Side-chain changes in a minibinder against a Vibrio EAL domain protein

A phenylalanine at the start of a helix marked the site studied here, on an EAL domain-containing protein from the Vibrio harveyi group. A helical minibinder of 94 residues faced this site with its fourth and fifth helices. The structures, and the verdicts on whether a change strengthened, weakened or preserved binding, all came from computation rather than measurement.

Target sequence: MLAIDDYGVDASTVQRVKCVRPNIIKIDRSLLLRYESGDFACLMEALSLAKDIRSKTVIEGIETEHQLNLMKKLGFDMYQGYLLAMPQTLEAYQEVKTA

Starting binder: PTRDERIETASRALRRSPDGRALLRLLAGKSEPLRRAALMVAAIGMEDEPDRRELNRALREIRRLSGPEEFLDIQMALLDVLPYGMRLRRARAQ

In silico complex, binder last:
């Protein structure tokens, strides 16, 4: 199993994903924030690339149910983020797609 | 090529696959500005080296002309045609 972290942090990560063709791409929370601010292409390109190389995707930085529902509809495979309903917990909650 | 020419080329390509025809059926019920913005995203996304700024402008236009659920429906339909089309083209080249 081969994973690449921090997709979207800098431009070189995109080229690394194309060359390495990982099994999992972990997409940095900054791309979620950019999507919310109107820079939609970055997440769309990430999803398109993952489909092209048959990689699973993880979107990081989920903090609200609205964000989670939005990312589920866009077709991400896995999700990480803080559970806001438990203020003393630092657990990232995760959801593995049922198959 | 002009925007109209790029859109017409993309529309012609979309008619050749089931997912492309599904996208076109979805867009047939939309206003002309919304339909053209979505077709522009398809046209840009089919190019060898898509321009991210141009892609974002077209995506923001879709978002401006639609509600959140409609925007997502169009995005998902677009994602169905672009990755699938690219894989088919690569498979044929091998």
């Amino acid at each position: 199993m081969l994973a690449i972290d921090d997709y979207g942090v800098d431009a070189s990560t995109v080229q690394r994903v194309k060359c390495v063709r990982p099994n999992i791409i972990k997409i940095d929370r900054s791309l979620l924030l950019r999507y919310e601010s109107g820079d939609f292409a970055c997440l769309m390109e990430a999803l398109s690339l993952a489909k092209d190389i048959r990689s699973k995707t993880v979107i990081e930085g989920i903090e609200t149910e609205h964000q989670l529902n939005l990312m589920k509809k866009l077709g991400f495979d896995m999700y990480q983020g803080y559970l806001l309903a438990m203020p003393q917990t630092l657990e990232a909650y995760q959801e593995v797609k049922t198959a | 090529p002009t925007r109209d020419e790029r859109i017409e080329t993309a529309s012609r390509a979309l008619r050749r696959s089931p997912d492309g025809r599904a996208l076109l059926r979805l867009l047939a019920g939309k206003s002309e500005p919304l339909r053209r913005a979505a077709l522009m995203v398809a046209a840009i996304g089919m190019e060898d080296e898509p321009d991210r700024r141009e892609l974002n402008r077209a995506l923001r236009e879709i978002r401006r002309l639609s509600g959140p659920e409609e925007f997502l429906d169009i995005q998902m339909a677009l994602l169905d045609v672009l990755p699938y089309g690219m894989r088919l083209r690569r498979a044929r080249a091998q």

Each design was made from the parent, meaning the best binder up to that point, and was compared with it. Changes were carried forward only when a design became the new parent.

As a variant of the parent, the design with p.Arg60Tyr and p.Leu72Gln was predicted to be a far weaker binder. Arg60, in the binder's fourth helix, had hydrogen-bonded to the backbone of target Gly38 and rested against the phenylalanine, Phe40. Leu72, in the fifth, had nestled among target Leu70, Lys73 and Leu74. The altered binder could not be placed reliably, and neither change could be blamed alone.

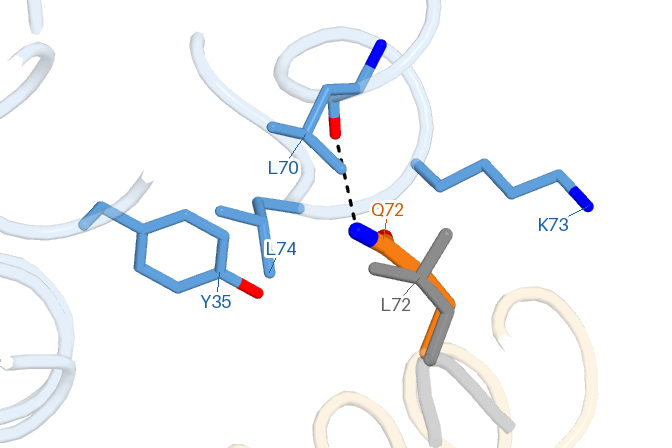
The change p.Leu72Gln with target Tyr35, Leu70, Lys73 and Leu74, showing the old side chain in gray, the new in orange and target residues in blue. Dashes in these pictures mark polar contacts in a single prediction; the text counts only contacts that most of the models share.

Introducing p.Leu55Arg and p.Leu72Pro was expected to lower binding sharply. Leu55, in the fourth helix, had leaned on target Ala41, and Leu72 had covered the target's leucine patch. Proline within the fifth helix may have strained the backbone, but no dependable pose emerged and the two effects could not be separated.

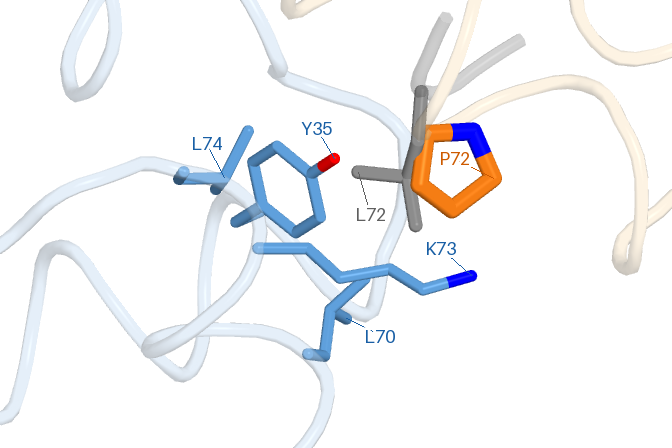
The change p.Leu72Pro with target Tyr35, Leu70, Lys73 and Leu74.

Given p.Leu78Lys, the model expected greatly diminished binding. Leu78, in the fifth helix, had only grazed target Met44. A charge beside that nonpolar surface may have been costly, although the variant's position on the target was too uncertain to show this.

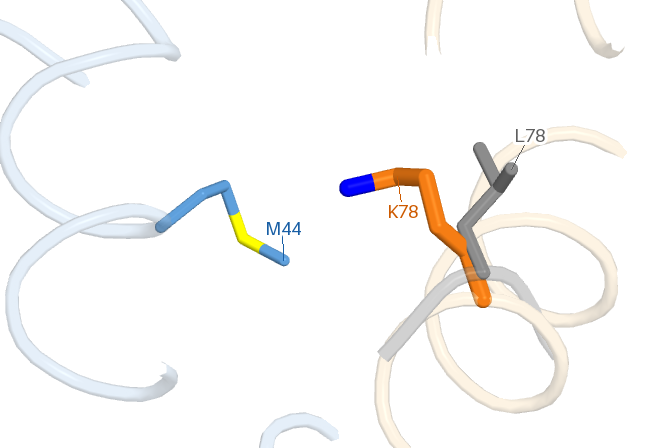
The change p.Leu78Lys with target Met44.

When given p.Arg90Tyr, the binder was predicted to bind far worse. Arg90, late in the fifth helix, had made no lasting contact with the target, and the tyrosine variant had no reliable bound arrangement. The contacts did not explain the loss.

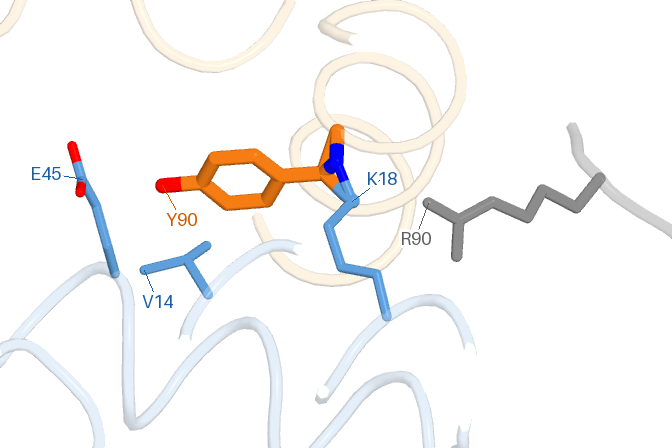
The change p.Arg90Tyr with target Val14, Lys18 and Glu45, the old binder laid onto the new pose.

With p.Asp80Pro, the modelled complex seemed more tightly bound. Aspartate and proline alike only brushed target Lys51 from the fifth helix, so the contacts offered no clear reason. Proline restricts the backbone and may have favored a helix shape that suited the site. This design became the parent.

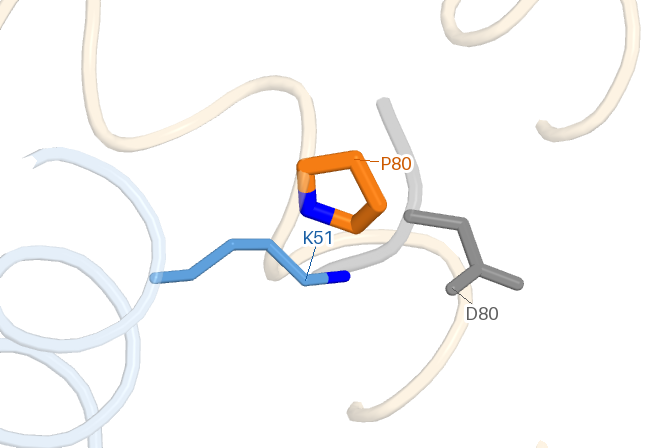
The change p.Asp80Pro with target Lys51.

With p.Leu79Ile, the computed affinity rose. Leu79, in the fifth helix, had lain against target Met44 and Leu47 while its backbone hydrogen-bonded to target Ser48. Isoleucine kept all of this and also packed against Ser48. The two side chains are equal in size, so branching closer to the backbone probably gave a better fit. The new parent carried both Ile79 and Pro80.

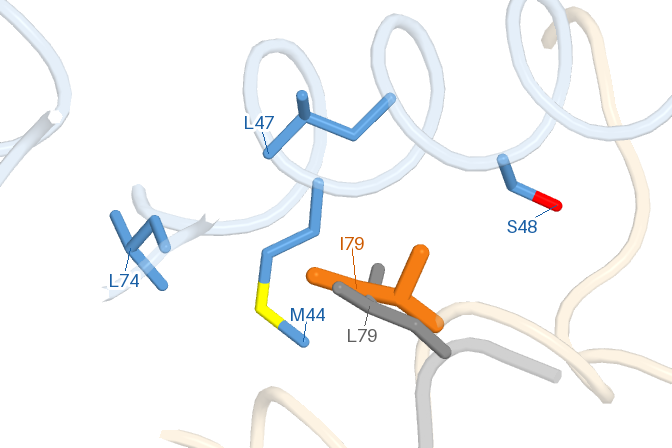
The change p.Leu79Ile with target Met44, Leu47, Ser48 and Leu74.

As a variant of this parent, p.Asn56Leu was a much weaker binder in the prediction. From the fourth helix, Asn56 had hydrogen-bonded to target Asp39 and to the backbone of Phe40 and Ala41. Leucine merely touched Asp39, and a new contact between binder Tyr84 and target Glu45 did not compensate. Backbone groups in the first turn of a helix lack their usual partners, which probably made a polar amide valuable here.

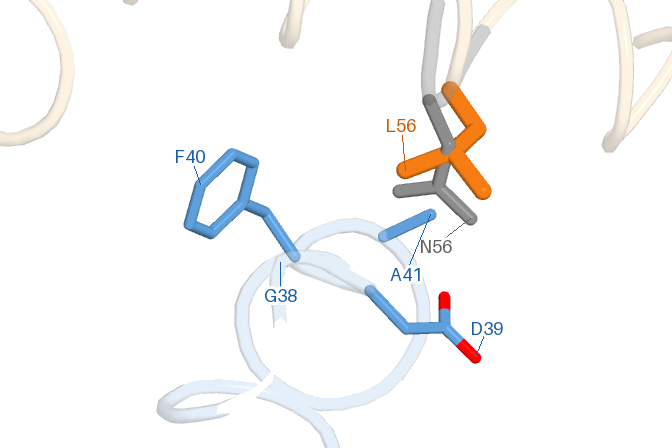
The change p.Asn56Leu with target Gly38, Asp39, Phe40 and Ala41.

Introducing p.Leu59Val lowered predicted binding steeply. Leu59, in the fourth helix, had spanned target Phe40, Ala41 and Met44, whereas valine no longer reached Ala41. Although still hydrophobic, it was apparently too short to fill the space.

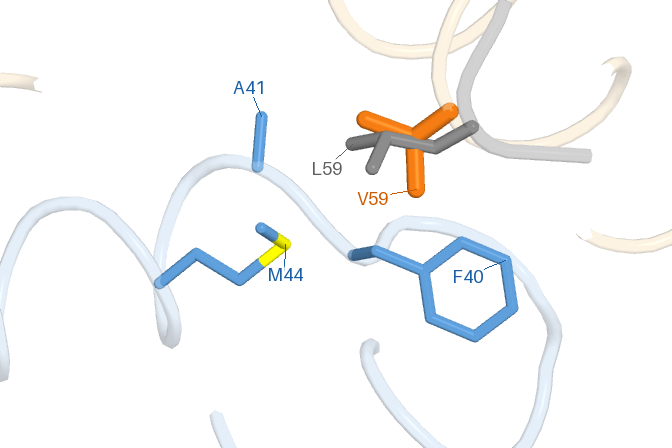
The change p.Leu59Val with target Phe40, Ala41 and Met44.

Given p.Gln75His, binding was expected to be much diminished. Gln75, in the fifth helix, had hydrogen-bonded to target Tyr35 while fitting against Tyr35, Met44 and Leu74. Histidine kept the packing but lost the bond, and added contacts from binder Met76 and Leu78 did not make up for it. The rigid ring seemed unable to do both of glutamine's jobs.

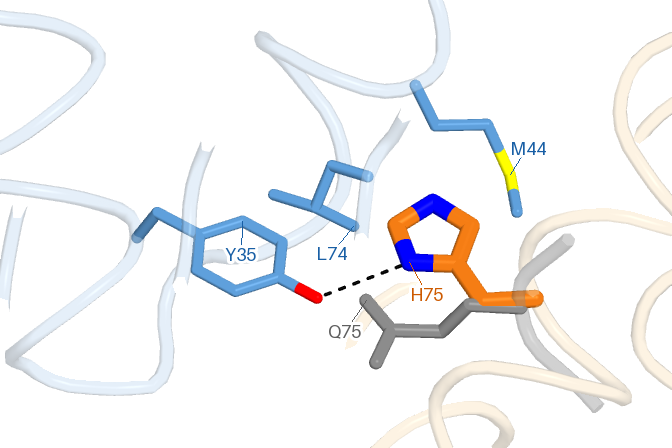
The change p.Gln75His with target Tyr35, Met44 and Leu74.

Once given p.Leu82Thr, the binder was predicted to bind worse. The backbone of Leu82, in the fifth helix, had hydrogen-bonded to target Ser48, which threonine scarcely touched. Since the lost bond belonged to the main chain, the effect was probably indirect, perhaps reflecting threonine's poorer tolerance for helices.

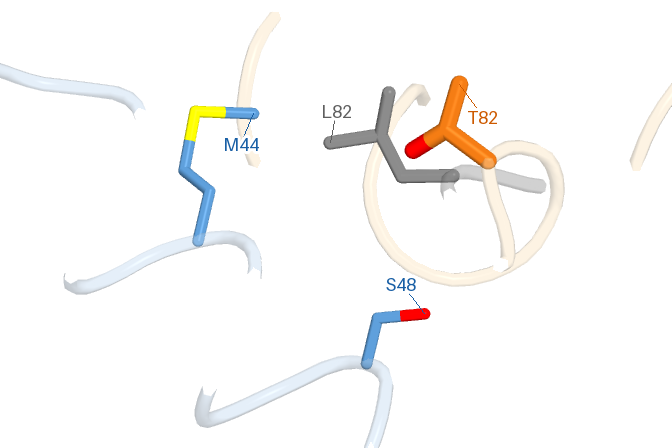
The change p.Leu82Thr with target Met44 and Ser48.

With p.Leu72Asp, the modelled complex seemed far more loosely bound. Aspartate gave up leucine's packing against target Leu70, Lys73 and Leu74 for a salt bridge to Lys73, while binder Glu69 lost its own bridge to that lysine. The binder had apparently surrendered nonpolar contact only to exchange one ion pair for another.

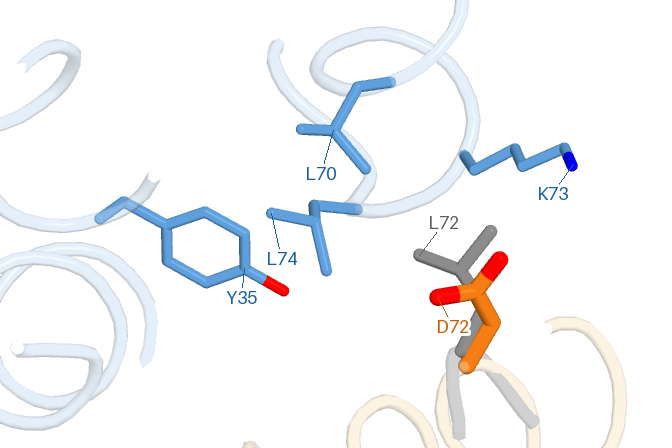
The change p.Leu72Asp with target Tyr35, Leu70, Lys73 and Leu74.

With p.Phe71Ile and p.Leu72Phe, neighbors in the fifth helix, predicted affinity fell a long way. Ile71 hardly reached target Phe40, where the original ring had rested, and Phe72 kept target Leu70 and Lys73 but missed Leu74. Binder Arg60 also slipped off Phe40, and Gln75 off Leu74, although binder Met76 and Tyr84 gained contacts. The disturbed fit could not be assigned to either change alone.

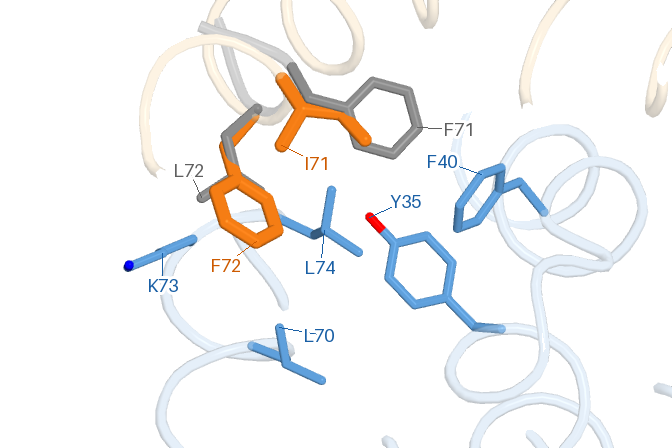
The changes p.Phe71Ile and p.Leu72Phe with target Tyr35, Phe40, Leu70, Lys73 and Leu74.

Given p.Pro33Ala, the model expected essentially unaltered binding. Neither residue made steady contact with the target from this position in the third helix, which probably explained the tolerance. The parent kept Pro33.

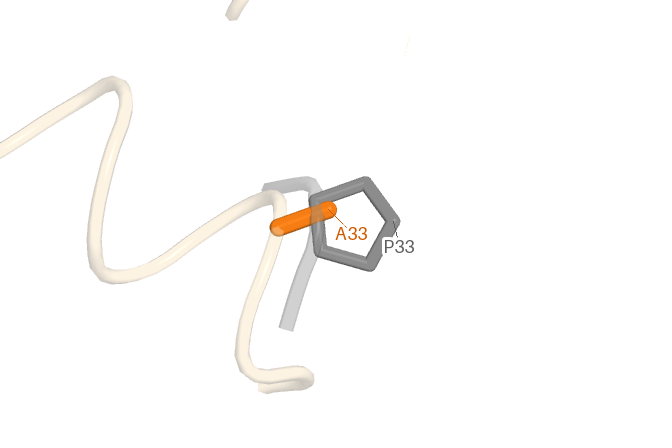
The change p.Pro33Ala, with no target residue near enough to be drawn.

When given p.Gln75Lys, the binder was expected to bind much worse. Lysine still hydrogen-bonded to target Tyr35 and touched Met44, but lacked glutamine's packing against Tyr35 and Leu74. Nearby, binder Leu72 lost both target leucines and Glu69 lost its salt bridge, while binder Arg87 approached the like-charged target Lys18. Together with the histidine variant, this suggested that position 75 needed the hydrogen bond and a close fit at once.

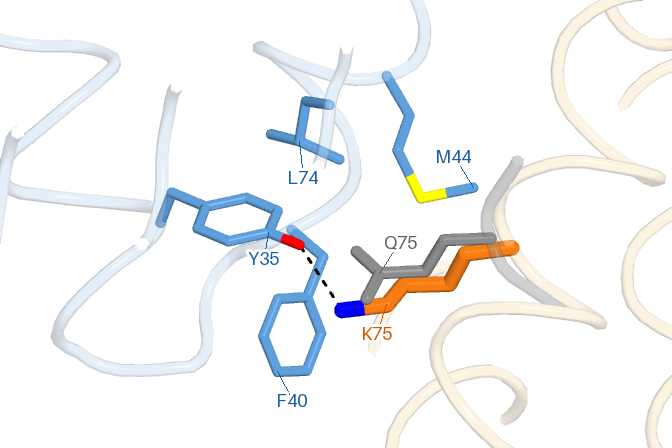
The change p.Gln75Lys with target Tyr35, Phe40, Met44 and Leu74.

With p.Leu59Tyr, the modelled complex seemed about as tightly bound as before. Tyrosine covered target Phe40, Ala41 and Met44 as leucine had, although binder Ile79 lost its packing against target Ser48. Set beside valine, it suggested that reach mattered more here than exact shape. Leu59 was retained.

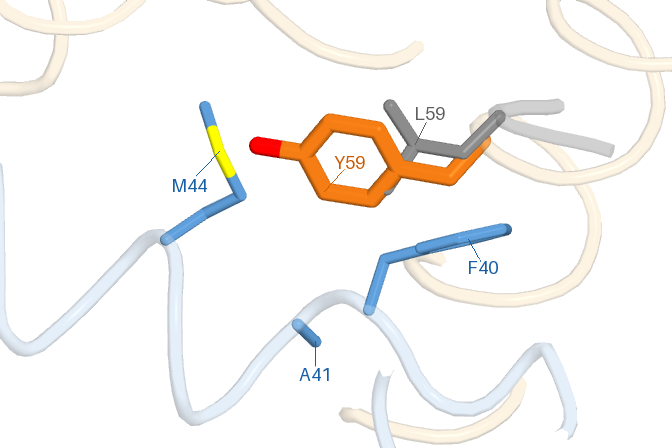
The change p.Leu59Tyr with target Phe40, Ala41 and Met44.

With p.Arg63Ala, computed affinity stayed roughly where it was. In the parent, Arg63 of the fourth helix only skimmed target Phe40, and alanine settled against the same ring. The long charged side chain appeared dispensable, but the change was not carried forward.

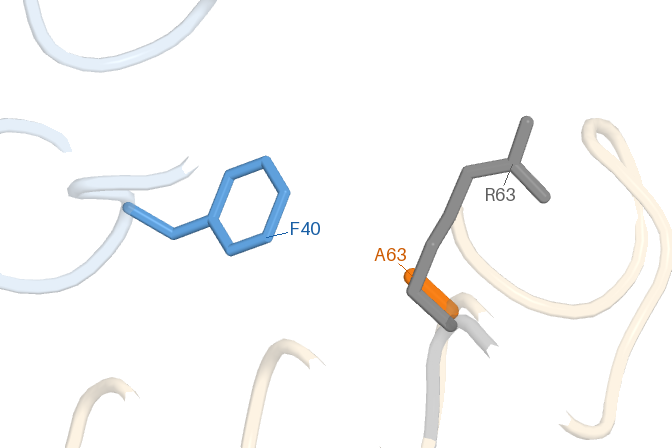
The change p.Arg63Ala with target Phe40.

As a variant of the parent, the design with p.Leu55Gln and p.Pro83Ala was predicted to be a stronger binder. Gln55 touched target Ala41 more lightly than leucine had. In the fifth helix, Pro83 had just grazed target Ser48, whereas alanine sat against Ser48, Lys51 and Asp52. Binder Met86 now reached Ser48, Arg90 formed a salt bridge with Asp52, and Leu78 met target Met44, while binder Leu72 and Ile79 released target Leu70 and Met44, respectively. Removing proline may have let the helix lie closer along the target, but neither change was tested alone. Both passed into the new parent.

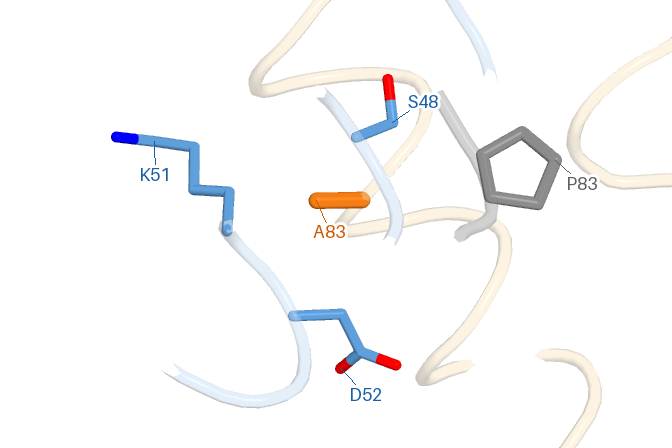
The change p.Pro83Ala with target Ser48, Lys51 and Asp52, the old binder laid onto the new pose.

Introducing p.Arg90Lys left predicted binding about the same. Like arginine, lysine paired with target Asp52 and lay near the like-charged target Arg21. Binder Arg87 gained a bridge to Asp52 as Ala83 and Met86 lost contact with it. Either positive side chain seemed adequate, and the parent kept Arg90.

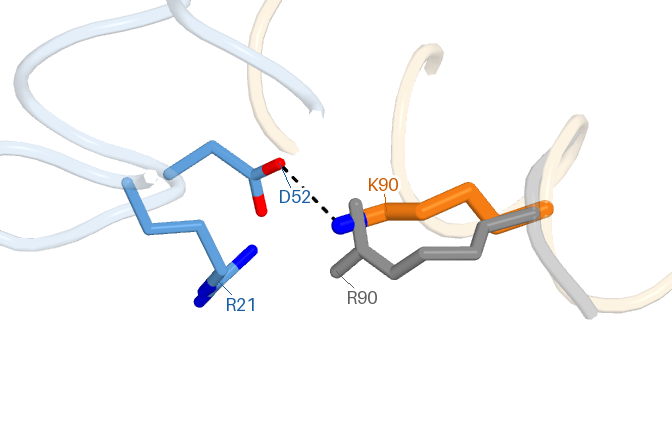
The change p.Arg90Lys with target Arg21 and Asp52.

Given p.Met86Ile, the model expected little difference in binding. Isoleucine met target Ser48, Leu49 and Asp52 from the fifth helix just as methionine had, although binder Ile79 lost its packing against Ser48 and Ala83 against Asp52. A nonpolar residue of similar size apparently served equally well, and Met86 stayed.

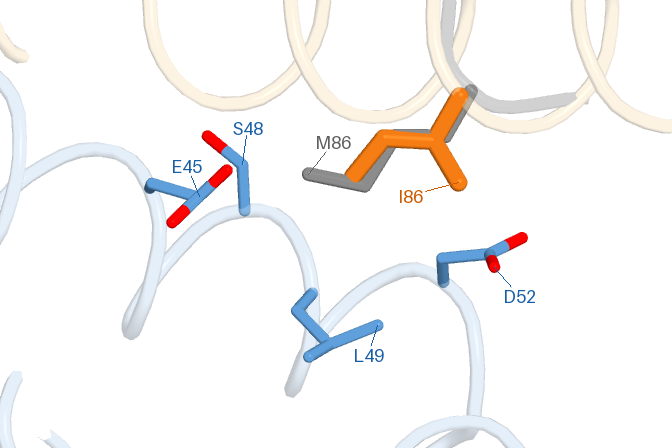
The change p.Met86Ile with target Glu45, Ser48, Leu49 and Asp52.

The best design overall carried p.Leu55Gln, p.Leu79Ile, p.Asp80Pro and p.Pro83Ala. It was predicted to bind far better than the starting binder, and its interface was modelled with confidence.

Best binder: PTRDERIETASRALRRSPDGRALLRLLAGKSEPLRRAALMVAAIGMEDEPDRREQNRALREIRRLSGPEEFLDIQMALIPVLAYGMRLRRARAQ

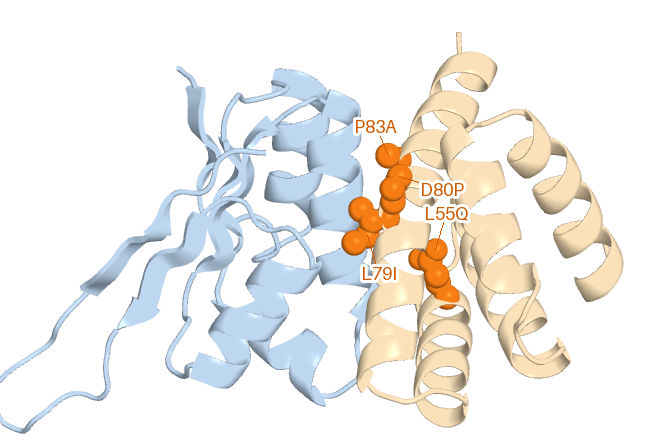
The whole final complex, with the target in pale blue, the binder in pale orange and side chains that differ from the start as orange spheres.

Around target Phe40, the predictions favored an asparagine at binder position 56 to bond with the backbone, and a side chain with the reach of leucine or tyrosine at 59, alongside Arg60 and Phe71. Near target Tyr35 and Leu74, they favored leucine at 72 and glutamine at 75. Along the target helix from Met44 to Asp52, they favored leucines at 78 and 82, isoleucine at 79, proline at 80 and alanine at 83, the last tested only with Gln55. Methionine or isoleucine suited 86, and arginine or lysine suited 90. The substitutions to avoid, by these predictions, were a charge in place of leucine at 72 or 78, a nonpolar residue at 56, a shorter one at 59, histidine or lysine at 75, threonine at 82 and tyrosine at 90.